# Side-chain swaps in an antibody Fv modelled against a PepSY domain-containing protein

The target is a PepSY domain-containing protein from Alphaproteobacteria: MKAFWVVLGAGLCASPAAAALSGWYDSAEKISAILGDAALADQHRQMPLRKIENIGTDKDGADLWEVESQDCRMVVRLRALPPKGIGKTTWEVEGRGACD

The starting Fv, numbered sequentially along each chain, is: VH: QVQLQQSGAELVKPGASVKLSCKASGYSVNSYFIHWVKQRPGQGLEWIGEIYLEFGVANYNQIFEGKATLTVDKSSTTAYLQLSSLTSEDSAVYYCARLRVKTGILDYWGQGTSVTVSS VL: DIVMTQSPSSLTVTAGEKVTMTCKSSQSFNGGFDDDQDLTWYQQIPGQPPKLLIYWASERYSGVPDRFTGSGSGTDFTLTISSVQAEDLAVYYCQNHVNRRLTFGVGTKLELK

Modelled complex:
């Protein structure tokens, strides 16, 4: 298996939510949401991950990530979840592509 | 079985734009990356870029940035290649193809669309 | 960016002869993982789209005759046709797929005398 790596893009989040994270920790929250999504893992048949990469935003402003495992390469869309009161923005996978 | 059907030949004037299509069939709802490849007469193959059908997200070879625009119509499972500011250097056959992630091969190819830019 | 260099640019041979052509990549992924040989060979007959011959440097695609053999590793790869036949007249391209980019060699044209 080739080495796993993460390519960080300058993600634009236009959320009116409270505290903004630094670019590093903002990416970490998004990657954590991707890794925690059981439906995505099931679509990839739980095969080893090869790449998780931010690829920007779509025309509707959704945050876009490419997720590649051994046999599947797809794009996922993330939605911002503003915090209740004080806290950080979290993320959820709102759209998943499909594998071949 | 996946099939890629490309639009017909184009004869266009310098400075114009053209939009080529690649319709995926035999695969009703699954999404994958469609790749585009250019081949000038008597020349080799040049990779233009790829687009994810489901979300219309494109990734370009840097030499085609500003020249090529990839789009999709998800409802018809059709990918598009638009070429702008045409010159004689854009006269070529343009192929669409599907890349198989596991092996890194282009296993299904369209028949190609010929574009002729005449002065 | 990876550059794929094919040689020779063309070959003229007699039917039944053995043909060897090469592909060199500017980069290698010899890092100790299972297969750094993401090298593909295509055959393109004039007027047709390219067709897959060999993947993973040496694996024949389904239906490819045994006379086609791919070999090599690292940066140096070879396609051999053990006994050239008339239907083998084509241009042969190598291709690499790395980091969301595809790179093709310039091709080797095979002709019969």
């Amino acid at each position: 298996m080739k080495a796993f790596w993460v390519v960080l893009g300058a993600g634009l989040c236009a959320s009116p939510a409270a505290a903004a994270l630094s670019g590093w920790y903002d990416s970490a929250e998004k990657i954590s949401a991707i890794l925690g999504d059981a439906a995505l893992a099931d679509q990839h048949r739980q095969m080893p991950l090869r790449k998780i990469e931010n690829i920007g935003t779509d025309k509707d402003g959704a945050d876009l990530w490419e997720v590649e495992s051994q046999d599947c390469r797809m794009v996922v869309r993330l939605r911002a979840l503003p915090p209740k009161g004080i806290g950080k923005t979290t993320w959820e996978v709102e759209g998943r592509g499909a594998c071949d | 079985q996946v099939q890629l059907q490309q639009s017909g030949a184009e004869l266009v004037k310098p400075g114009a734009s053209v939009k080529l299509s690649c319709k995926a069939s035999g695969y009703s709802v699954n999404s994958y990356f469609i790749h585009w490849v250019k081949q000038r007469p008597g020349q080799g193959l040049e990779w233009i870029g790829e687009i994810y059908l489901e979300f219309g997200v494109a990734n370009y070879n840097q030499i085609f940035e500003g020249k090529a625009t990839l789009t999709v119509d998800k409802s018809s499972t059709t990918a598009y290649l638009q070429l702008s500011s045409l010159t004689s250097e854009d006269s070529a056959v343009y192929y669409c193809a599907r890349l198989r992630v596991k092996t890194g091969i282009l296993d299904y190819w369209g028949q190609g669309t010929s574009v002729t830019v005449s002065s | 960016d990876i550059v794929m260099t094919q040689s020779p640019s063309s070959l003229t041979v007699t039917a039944g002869e053995k043909v060897t052509m090469t592909c060199k990549s500017s980069q290698s992924f010899n890092g100790g993982f299972d297969d750094d040989q993401d090298l593909t060979w295509y055959q393109q007959i004039p007027g047709q789209p390219p067709k897959l011959l060999i993947y993973w440097a040496s694996e024949r695609y389904s239906g490819v005759p045994d006379r086609f053999t791919g070999s090599g590793s690292g940066t140096d790869f070879t396609l051999t046709i053990s006994s050239v036949q008339a239907e083998d007249l084509a241009v042969y391209y190598c291709q690499n797929h790395v980091n969301r980019r595809l790179t093709f060699g310039v091709g080797t044209k095979l002709e019969l005398k």

All structures and binding outcomes here are computed predictions, not measurements.

## 1. Arginine in CDR-H3

With VH Lys102Arg, the modelled interface is essentially unchanged. The lysine only grazes target Gln70 and Asp71, whereas arginine lies against both and forms a salt bridge with Asp71. The extra contact brings no clear gain, so the starting design remains the parent.

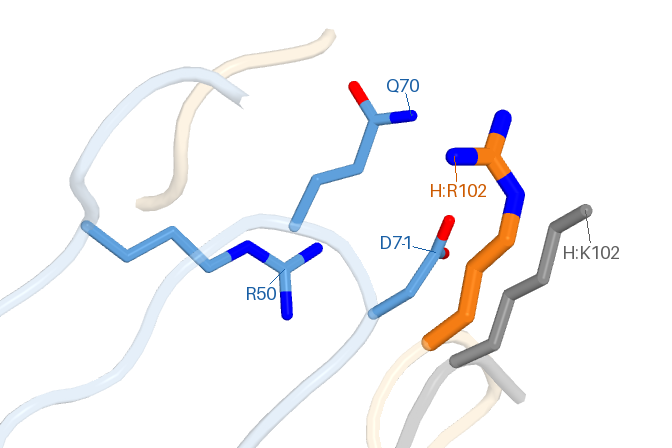
VH Lys102Arg near target Gln70 and Asp71, with the old side chain gray, the new one orange and target residues blue. Each close-up shows one of several predicted models, with close polar atoms joined by dashes; the discussion ignores those that don't recur across predictions.

## 2. CDR-H3 and CDR-L1

VH Arg100Lys + VH Lys102Arg + VL Phe29Leu leaves the modelled interface about level. VH 100 and VL 29 make no stable contact before or after. VH Arg102 again meets target Gln70 and Asp71, but lacks the salt bridge and approaches the like-charged Arg50.

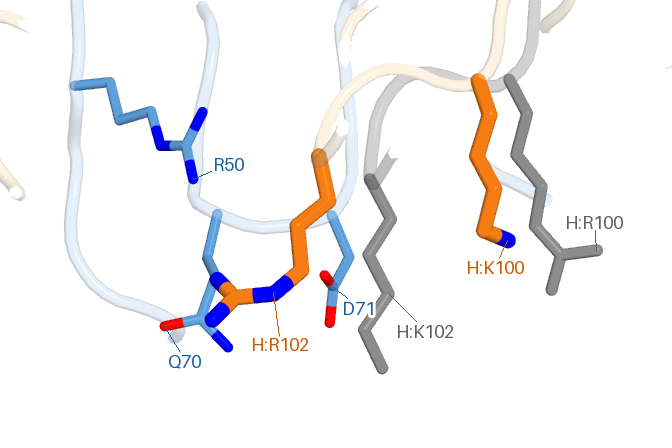
VH Lys102Arg + VH Arg100Lys near target Arg50, Gln70 and Asp71.

## 3. A CDR-H3 glycine

VH Gly104Arg makes little difference to the modelled interface. Where glycine made no lasting contact, arginine pairs with target Glu68. It also nears target Arg50, and VL Arg100 loses its salt bridge to target Glu53, so gains and costs may cancel.

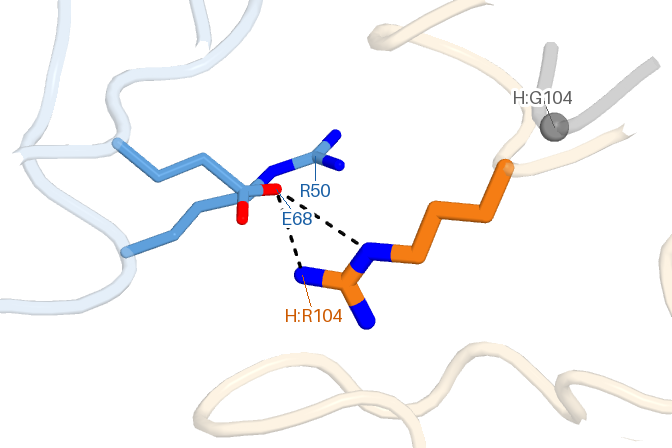
VH Gly104Arg near target Arg50 and Glu68.

## 4. Three loops

The modelled interface deteriorates with VH Ser31Asn + VH Tyr52Trp + VL Phe29His. No reliable pose emerges. In the parent, VH Ser31 and VL Phe29 make little or no contact, but VH Tyr52 rests on target Met74, Val75 and Gly97 and hydrogen-bonds to the Ala98 backbone. Its replacement is the likeliest cause, though this candidate cannot isolate it.

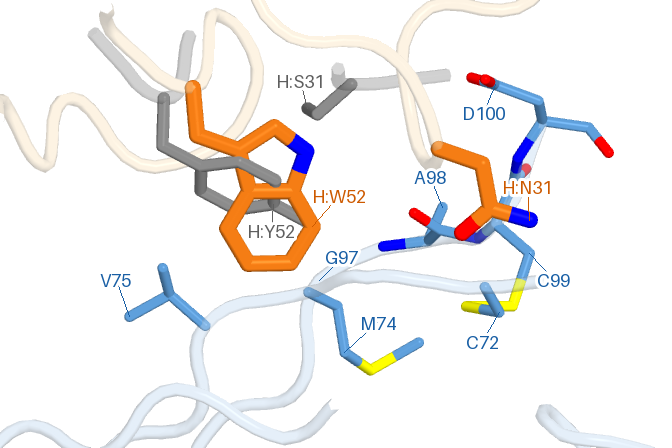
VH Tyr52Trp + VH Ser31Asn, laid onto the parent's pose, near target Met74, Val75, Gly97 and Ala98.

## 5. CDR-H1 and CDR-L3

Under VH Ser31Asn + VH Tyr32Asp + VL Asn99Met, the modelled interface deteriorates, and the pose is uncertain. VH Ser31 and Tyr32 originally brush target Asp100, while VL Asn99 has no steady partner. An aspartate near Asp100 could be repelled, but the swaps cannot be separated.

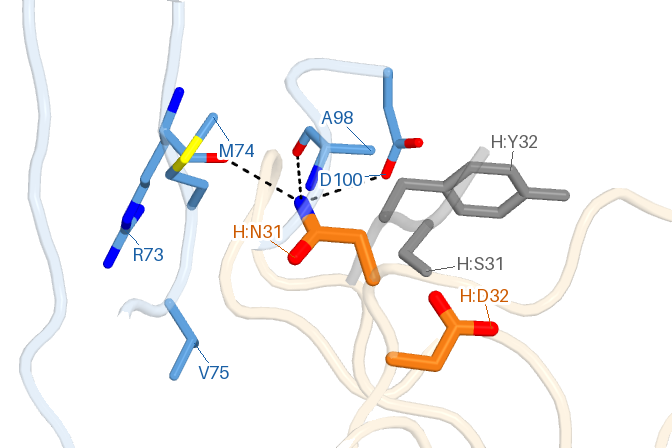
VH Ser31Asn + VH Tyr32Asp near target Met74, Ala98 and Asp100.

## 6. Arginines and a tyrosine

VH Lys102Arg + VH Gly104Arg + VL Asp34Tyr improves the modelled interface. The arginines form salt bridges with target Asp71 and Glu68, respectively, and VL Tyr34 lies against target Arg50, which the aspartate did not engage. VH Phe55 loses target Gly97, and VL Arg100 loses target Glu53. Neither arginine helps alone, so the tyrosine or the combination may be responsible. This candidate becomes the parent.

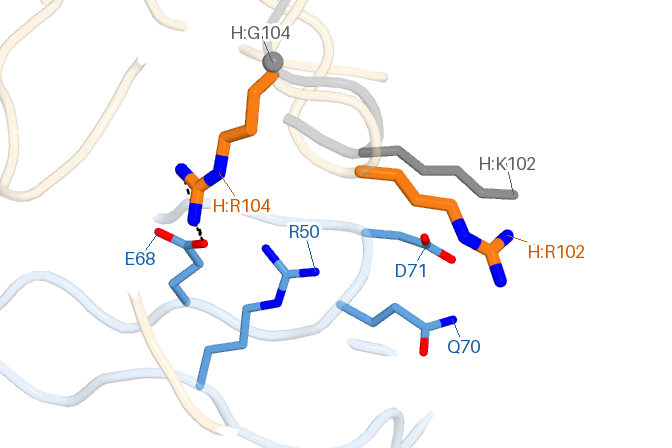
VH Lys102Arg + VH Gly104Arg near target Arg50, Glu68, Gln70 and Asp71.

## 7. A CDR-H1 valine

With VH Val29Ser, the modelled interface improves greatly. Valine only skims target Cys99; serine settles against Gly97 and Ala98 and hydrogen-bonds to the Ala98 backbone. Next door, VH Tyr27 now contacts target Asp100, and VH Ser28 hydrogen-bonds to it through both backbone and side chain. A small polar residue apparently lets CDR-H1 lie along the target's C-terminal tail. The swap is carried forward into the new parent.

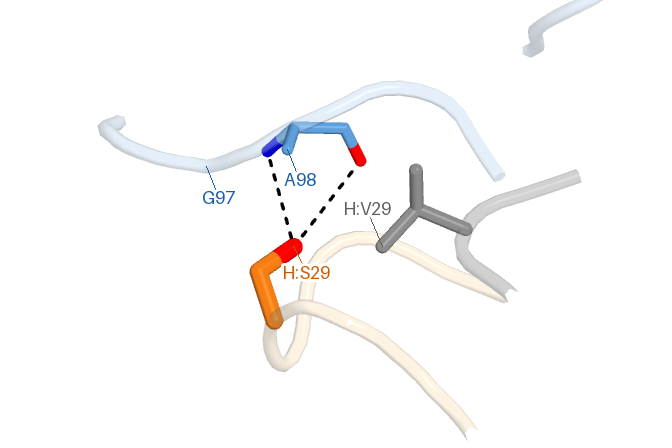
VH Val29Ser, with the old binder laid onto the new pose, near target Gly97 and Ala98.

## 8. Charges in CDR-H1 and CDR-L1

VH Ser31Glu + VH Phe33Lys + VL Tyr34Arg makes the modelled interface deteriorate sharply. No dependable pose remains. In this parent, VH Ser31 touches target Met74 and hydrogen-bonds to the Arg96 backbone, VH Phe33 covers target Arg73 and Val75, and VL Tyr34 hydrogen-bonds to target Gln70. Charges probably suit these sites poorly, particularly lysine beside Arg73.

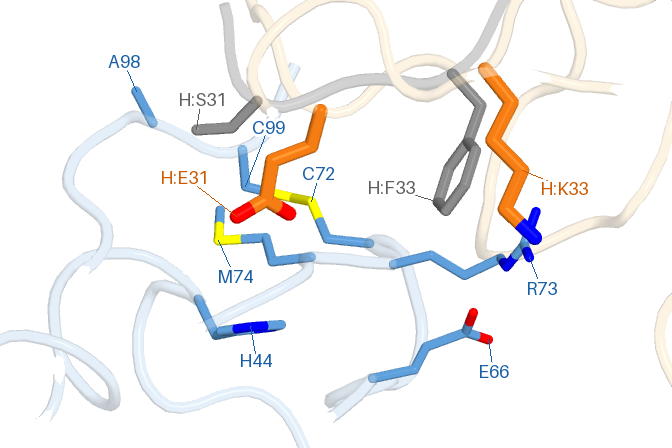
VH Ser31Glu + VH Phe33Lys, laid onto the parent's pose, near target Arg73, Met74 and Ala98.

## 9. Glycine in CDR-H1

The modelled interface deteriorates with VH Ser31Gly. Glycine gives up the serine's contacts with target Met74 and Arg96 for a backbone hydrogen bond with Asp100. VH Ser29 loses its bond to target Ala98, which VH Tyr52 takes over. Ser31 therefore seems to help position its loop.

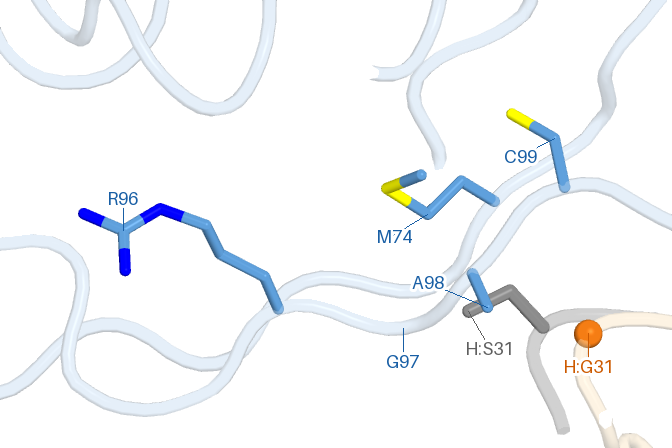
VH Ser31Gly near target Met74, Arg96 and Ala98.

## 10. A hydroxyl in CDR-H2

After VH Phe55Tyr, the modelled interface holds steady. The ring keeps target Val75 and Arg77, trading contact with Val76 and Gly95 for a hydrogen bond to the Glu94 backbone. VL Tyr34 loses its bond to target Gln70. Either ring appears to serve, and the parent is retained.

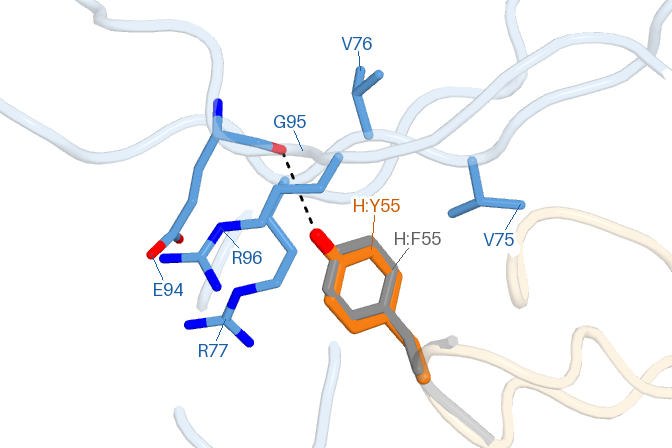
VH Phe55Tyr near target Val75, Arg77 and Glu94.

## 11. Tryptophan in CDR-H2

VH Tyr52Trp alone causes the modelled interface to deteriorate severely. The tyrosine now sits on target Met74 and Val75, hydrogen-bonding to the Val75 backbone; tryptophan yields no credible pose. Its larger ring, lacking the hydroxyl, probably cannot fit this strand in the same way, consistent with candidate 4.

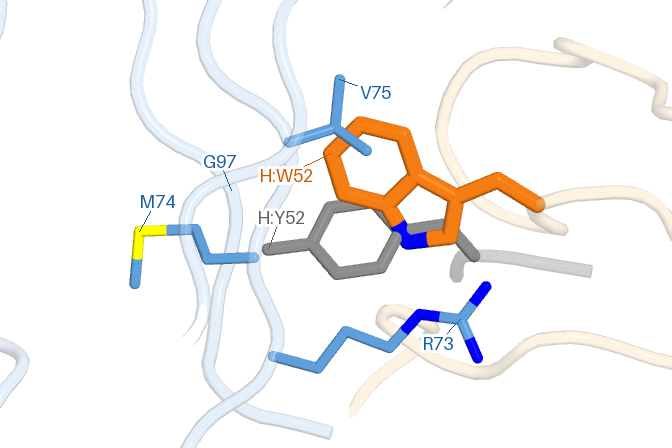
VH Tyr52Trp near target Met74 and Val75.

## 12. A CDR-L1 glycine

With VL Gly31Asp, the modelled interface deteriorates markedly. The glycine backbone hydrogen-bonds to target Arg50, and the variant has no trustworthy pose. Although aspartate complements arginine in charge, the loop may need glycine's small size or backbone freedom.

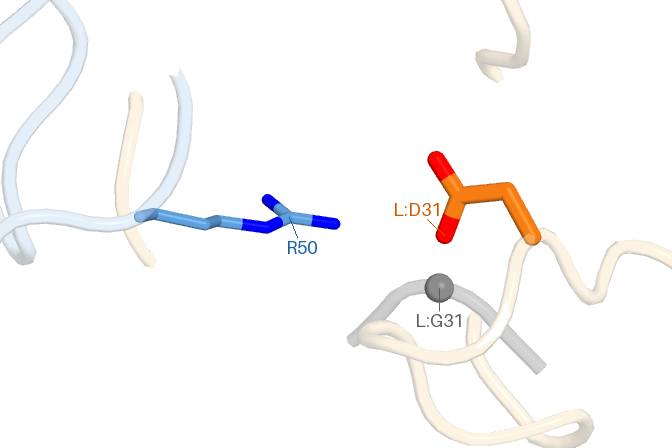
VL Gly31Asp, laid onto the parent's pose, near target Arg50.

## 13. Both CDR1 loops

The modelled interface deteriorates steeply under VH Asn30Pro + VH Ser31Gly + VL Gly31Asp. VH Gly31 retains only glancing contacts, VH Ser29 leaves target Gly97, and VL Asp31 fails to hold target Arg50. Both swaps at position 31 are harmful singly. VH 30 has no stable contact either way, so the proline's share is unknown.

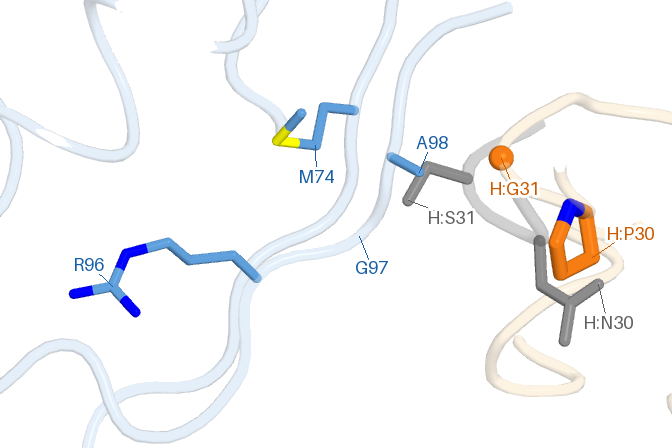
VH Ser31Gly + VH Asn30Pro near target Met74, Arg96 and Gly97.

## 14. CDR-H1 and CDR-H2

VH Ser28Thr + VH Leu53Ile + VH Phe55Tyr leaves the modelled interface much as it was. Threonine keeps a hydroxyl and preserves the hydrogen bonds to target Asp100, while VH 53 stays out of contact. VH Tyr55 still covers target Val75 and Arg77, this time bonding to the Gly95 backbone.

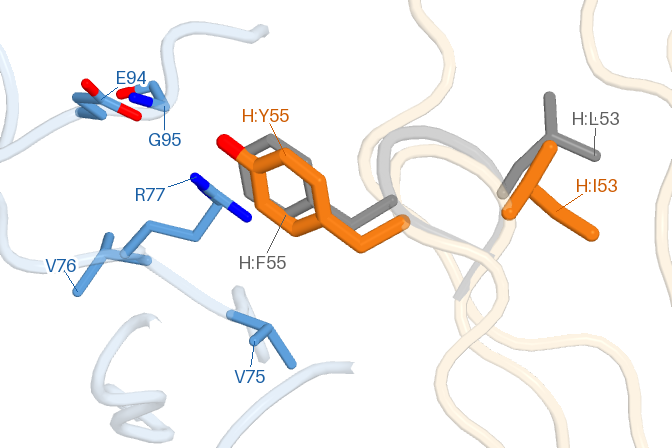
VH Phe55Tyr + VH Leu53Ile near target Val75, Arg77 and Gly95.

## 15. CDR-H1 and CDR-H3

With VH Ser31Gly + VH Arg100Lys + VH Ile105Ser, the modelled interface deteriorates. Neither CDR-H3 position engages the target before or after. The Ser31 contacts disappear, VH Ser29 shifts its hydrogen bond from target Ala98 to Cys99, and VH Tyr52 shifts its own from target Val75 to Ala98. As candidate 9 suggests, the glycine could account for this outcome.

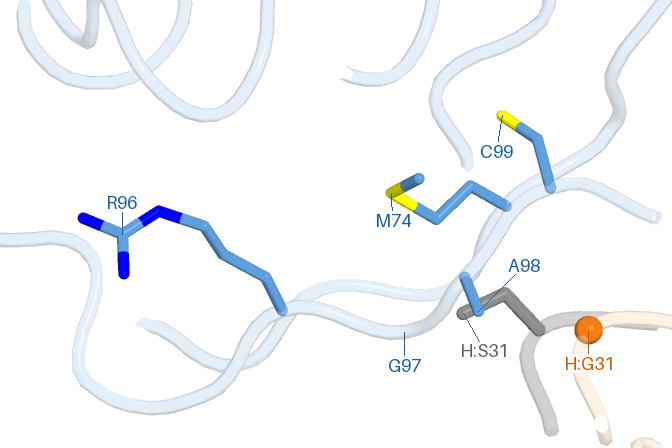
VH Ser31Gly near target Met74, Arg96, Ala98 and Cys99.

## 16. Two CDR-H1 serines and CDR-H3

VH Ser28Ala + VH Ser31Gly + VH Arg100Lys makes the modelled interface deteriorate heavily. VH 100 remains out of contact. Glycine again loses the Ser31 contacts, VH Ser29 loses its bond to target Ala98, and alanine loses the hydrogen bonds to target Asp100. The drop exceeds that with Ser31Gly alone, suggesting that the hydroxyl at VH 28 matters.

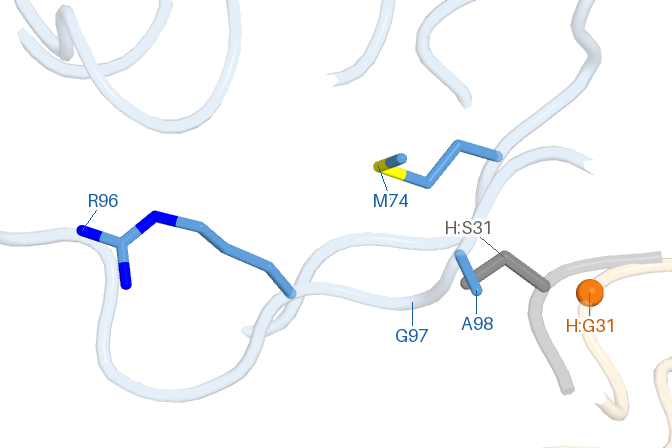
VH Ser31Gly near target Met74, Arg96, Gly97 and Ala98.

## 17. Aspartates and a leucine

The modelled interface deteriorates drastically with VH Ser29Asp + VH Tyr52Leu + VH Phe55Asp. No convincing pose is found. The swaps remove the serine bonded to target Ala98 and both rings resting on target Val75. Aspartate is a poor substitute for nonpolar packing, though individual effects remain unresolved.

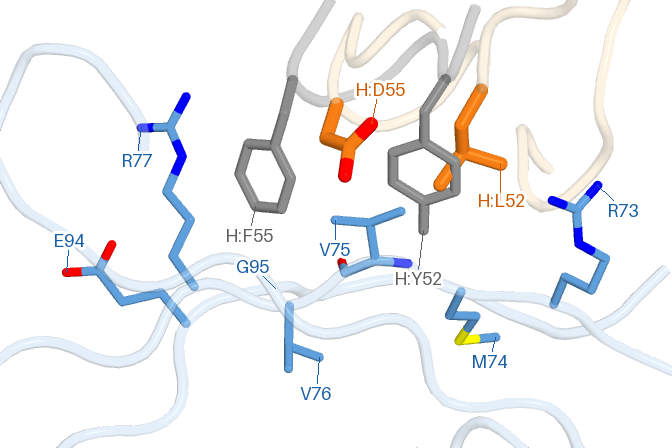
VH Phe55Asp + VH Tyr52Leu, laid onto the parent's pose, near target Met74, Val75 and Arg77.

## 18. Charge changes in three loops

Under VH Ser28Arg + VH Arg102Glu + VL Arg100Tyr, the modelled interface deteriorates strongly. VH Arg28 loses target Asp100 despite their opposite charges. VH 102 moves from target Gln70 to the like-charged Asp71. VL Tyr100 gives up the arginine's contact with target Ile55 and salt bridge to Glu66, instead meeting Arg73 and hydrogen-bonding to Glu68. Any of these changes could contribute.

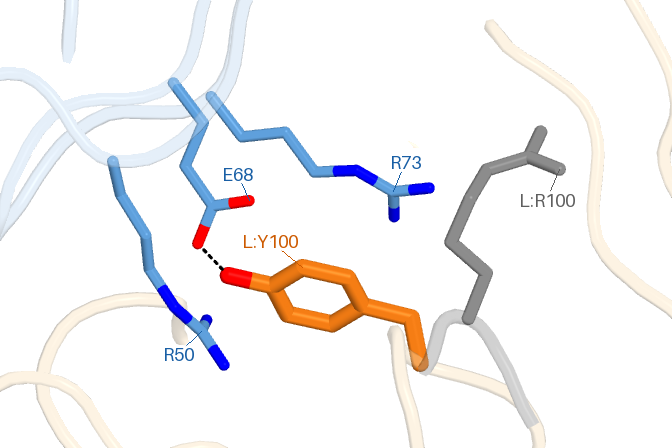
VL Arg100Tyr, with the old binder laid onto the new pose, near target Arg50, Glu68 and Arg73.

## The final design and the target's preferences

Candidate 7 is the best overall, carrying VH Val29Ser + VH Lys102Arg + VH Gly104Arg + VL Asp34Tyr. Its modelled interface is confidently placed and greatly improved over the start.

Its sequence is: VH: QVQLQQSGAELVKPGASVKLSCKASGYSSNSYFIHWVKQRPGQGLEWIGEIYLEFGVANYNQIFEGKATLTVDKSSTTAYLQLSSLTSEDSAVYYCARLRVRTRILDYWGQGTSVTVSS VL: DIVMTQSPSSLTVTAGEKVTMTCKSSQSFNGGFYDDQDLTWYQQIPGQPPKLLIYWASERYSGVPDRFTGSGSGTDFTLTISSVQAEDLAVYYCQNHVNRRLTFGVGTKLELK

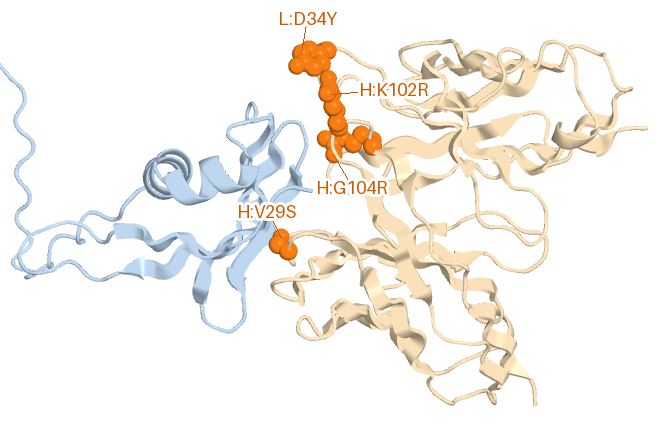
The final complex, with the target pale blue, the binder pale orange and side chains that differ from the start as orange spheres.

The predictions favor small hydroxyl side chains along the target's tail: serine or threonine at VH 28 for Asp100, and serine at VH 29 and 31 for the Ala98 and Arg96 backbones. Over the target strand from Arg73 to Arg77, they favor aromatic rings: VH Phe33, VH Tyr52, and phenylalanine or tyrosine at VH 55.

Around this core, VH Glu50 pairs with target Arg73, VL Arg100 with target Glu66, VH Arg104 with target Glu68, and VL Asp38 with target Arg50. VL Gly31 also holds Arg50 through its backbone, while VH Arg102 and VL Tyr34 meet target Gln70. Added salt bridges alone bring no clear predicted gain.

The clearest swaps to avoid are VH Tyr52Trp, VH Ser31Gly and VL Gly31Asp. Less directly, the predictions also argue against charges in place of the contacting serines and rings, and against an acid facing target Asp71.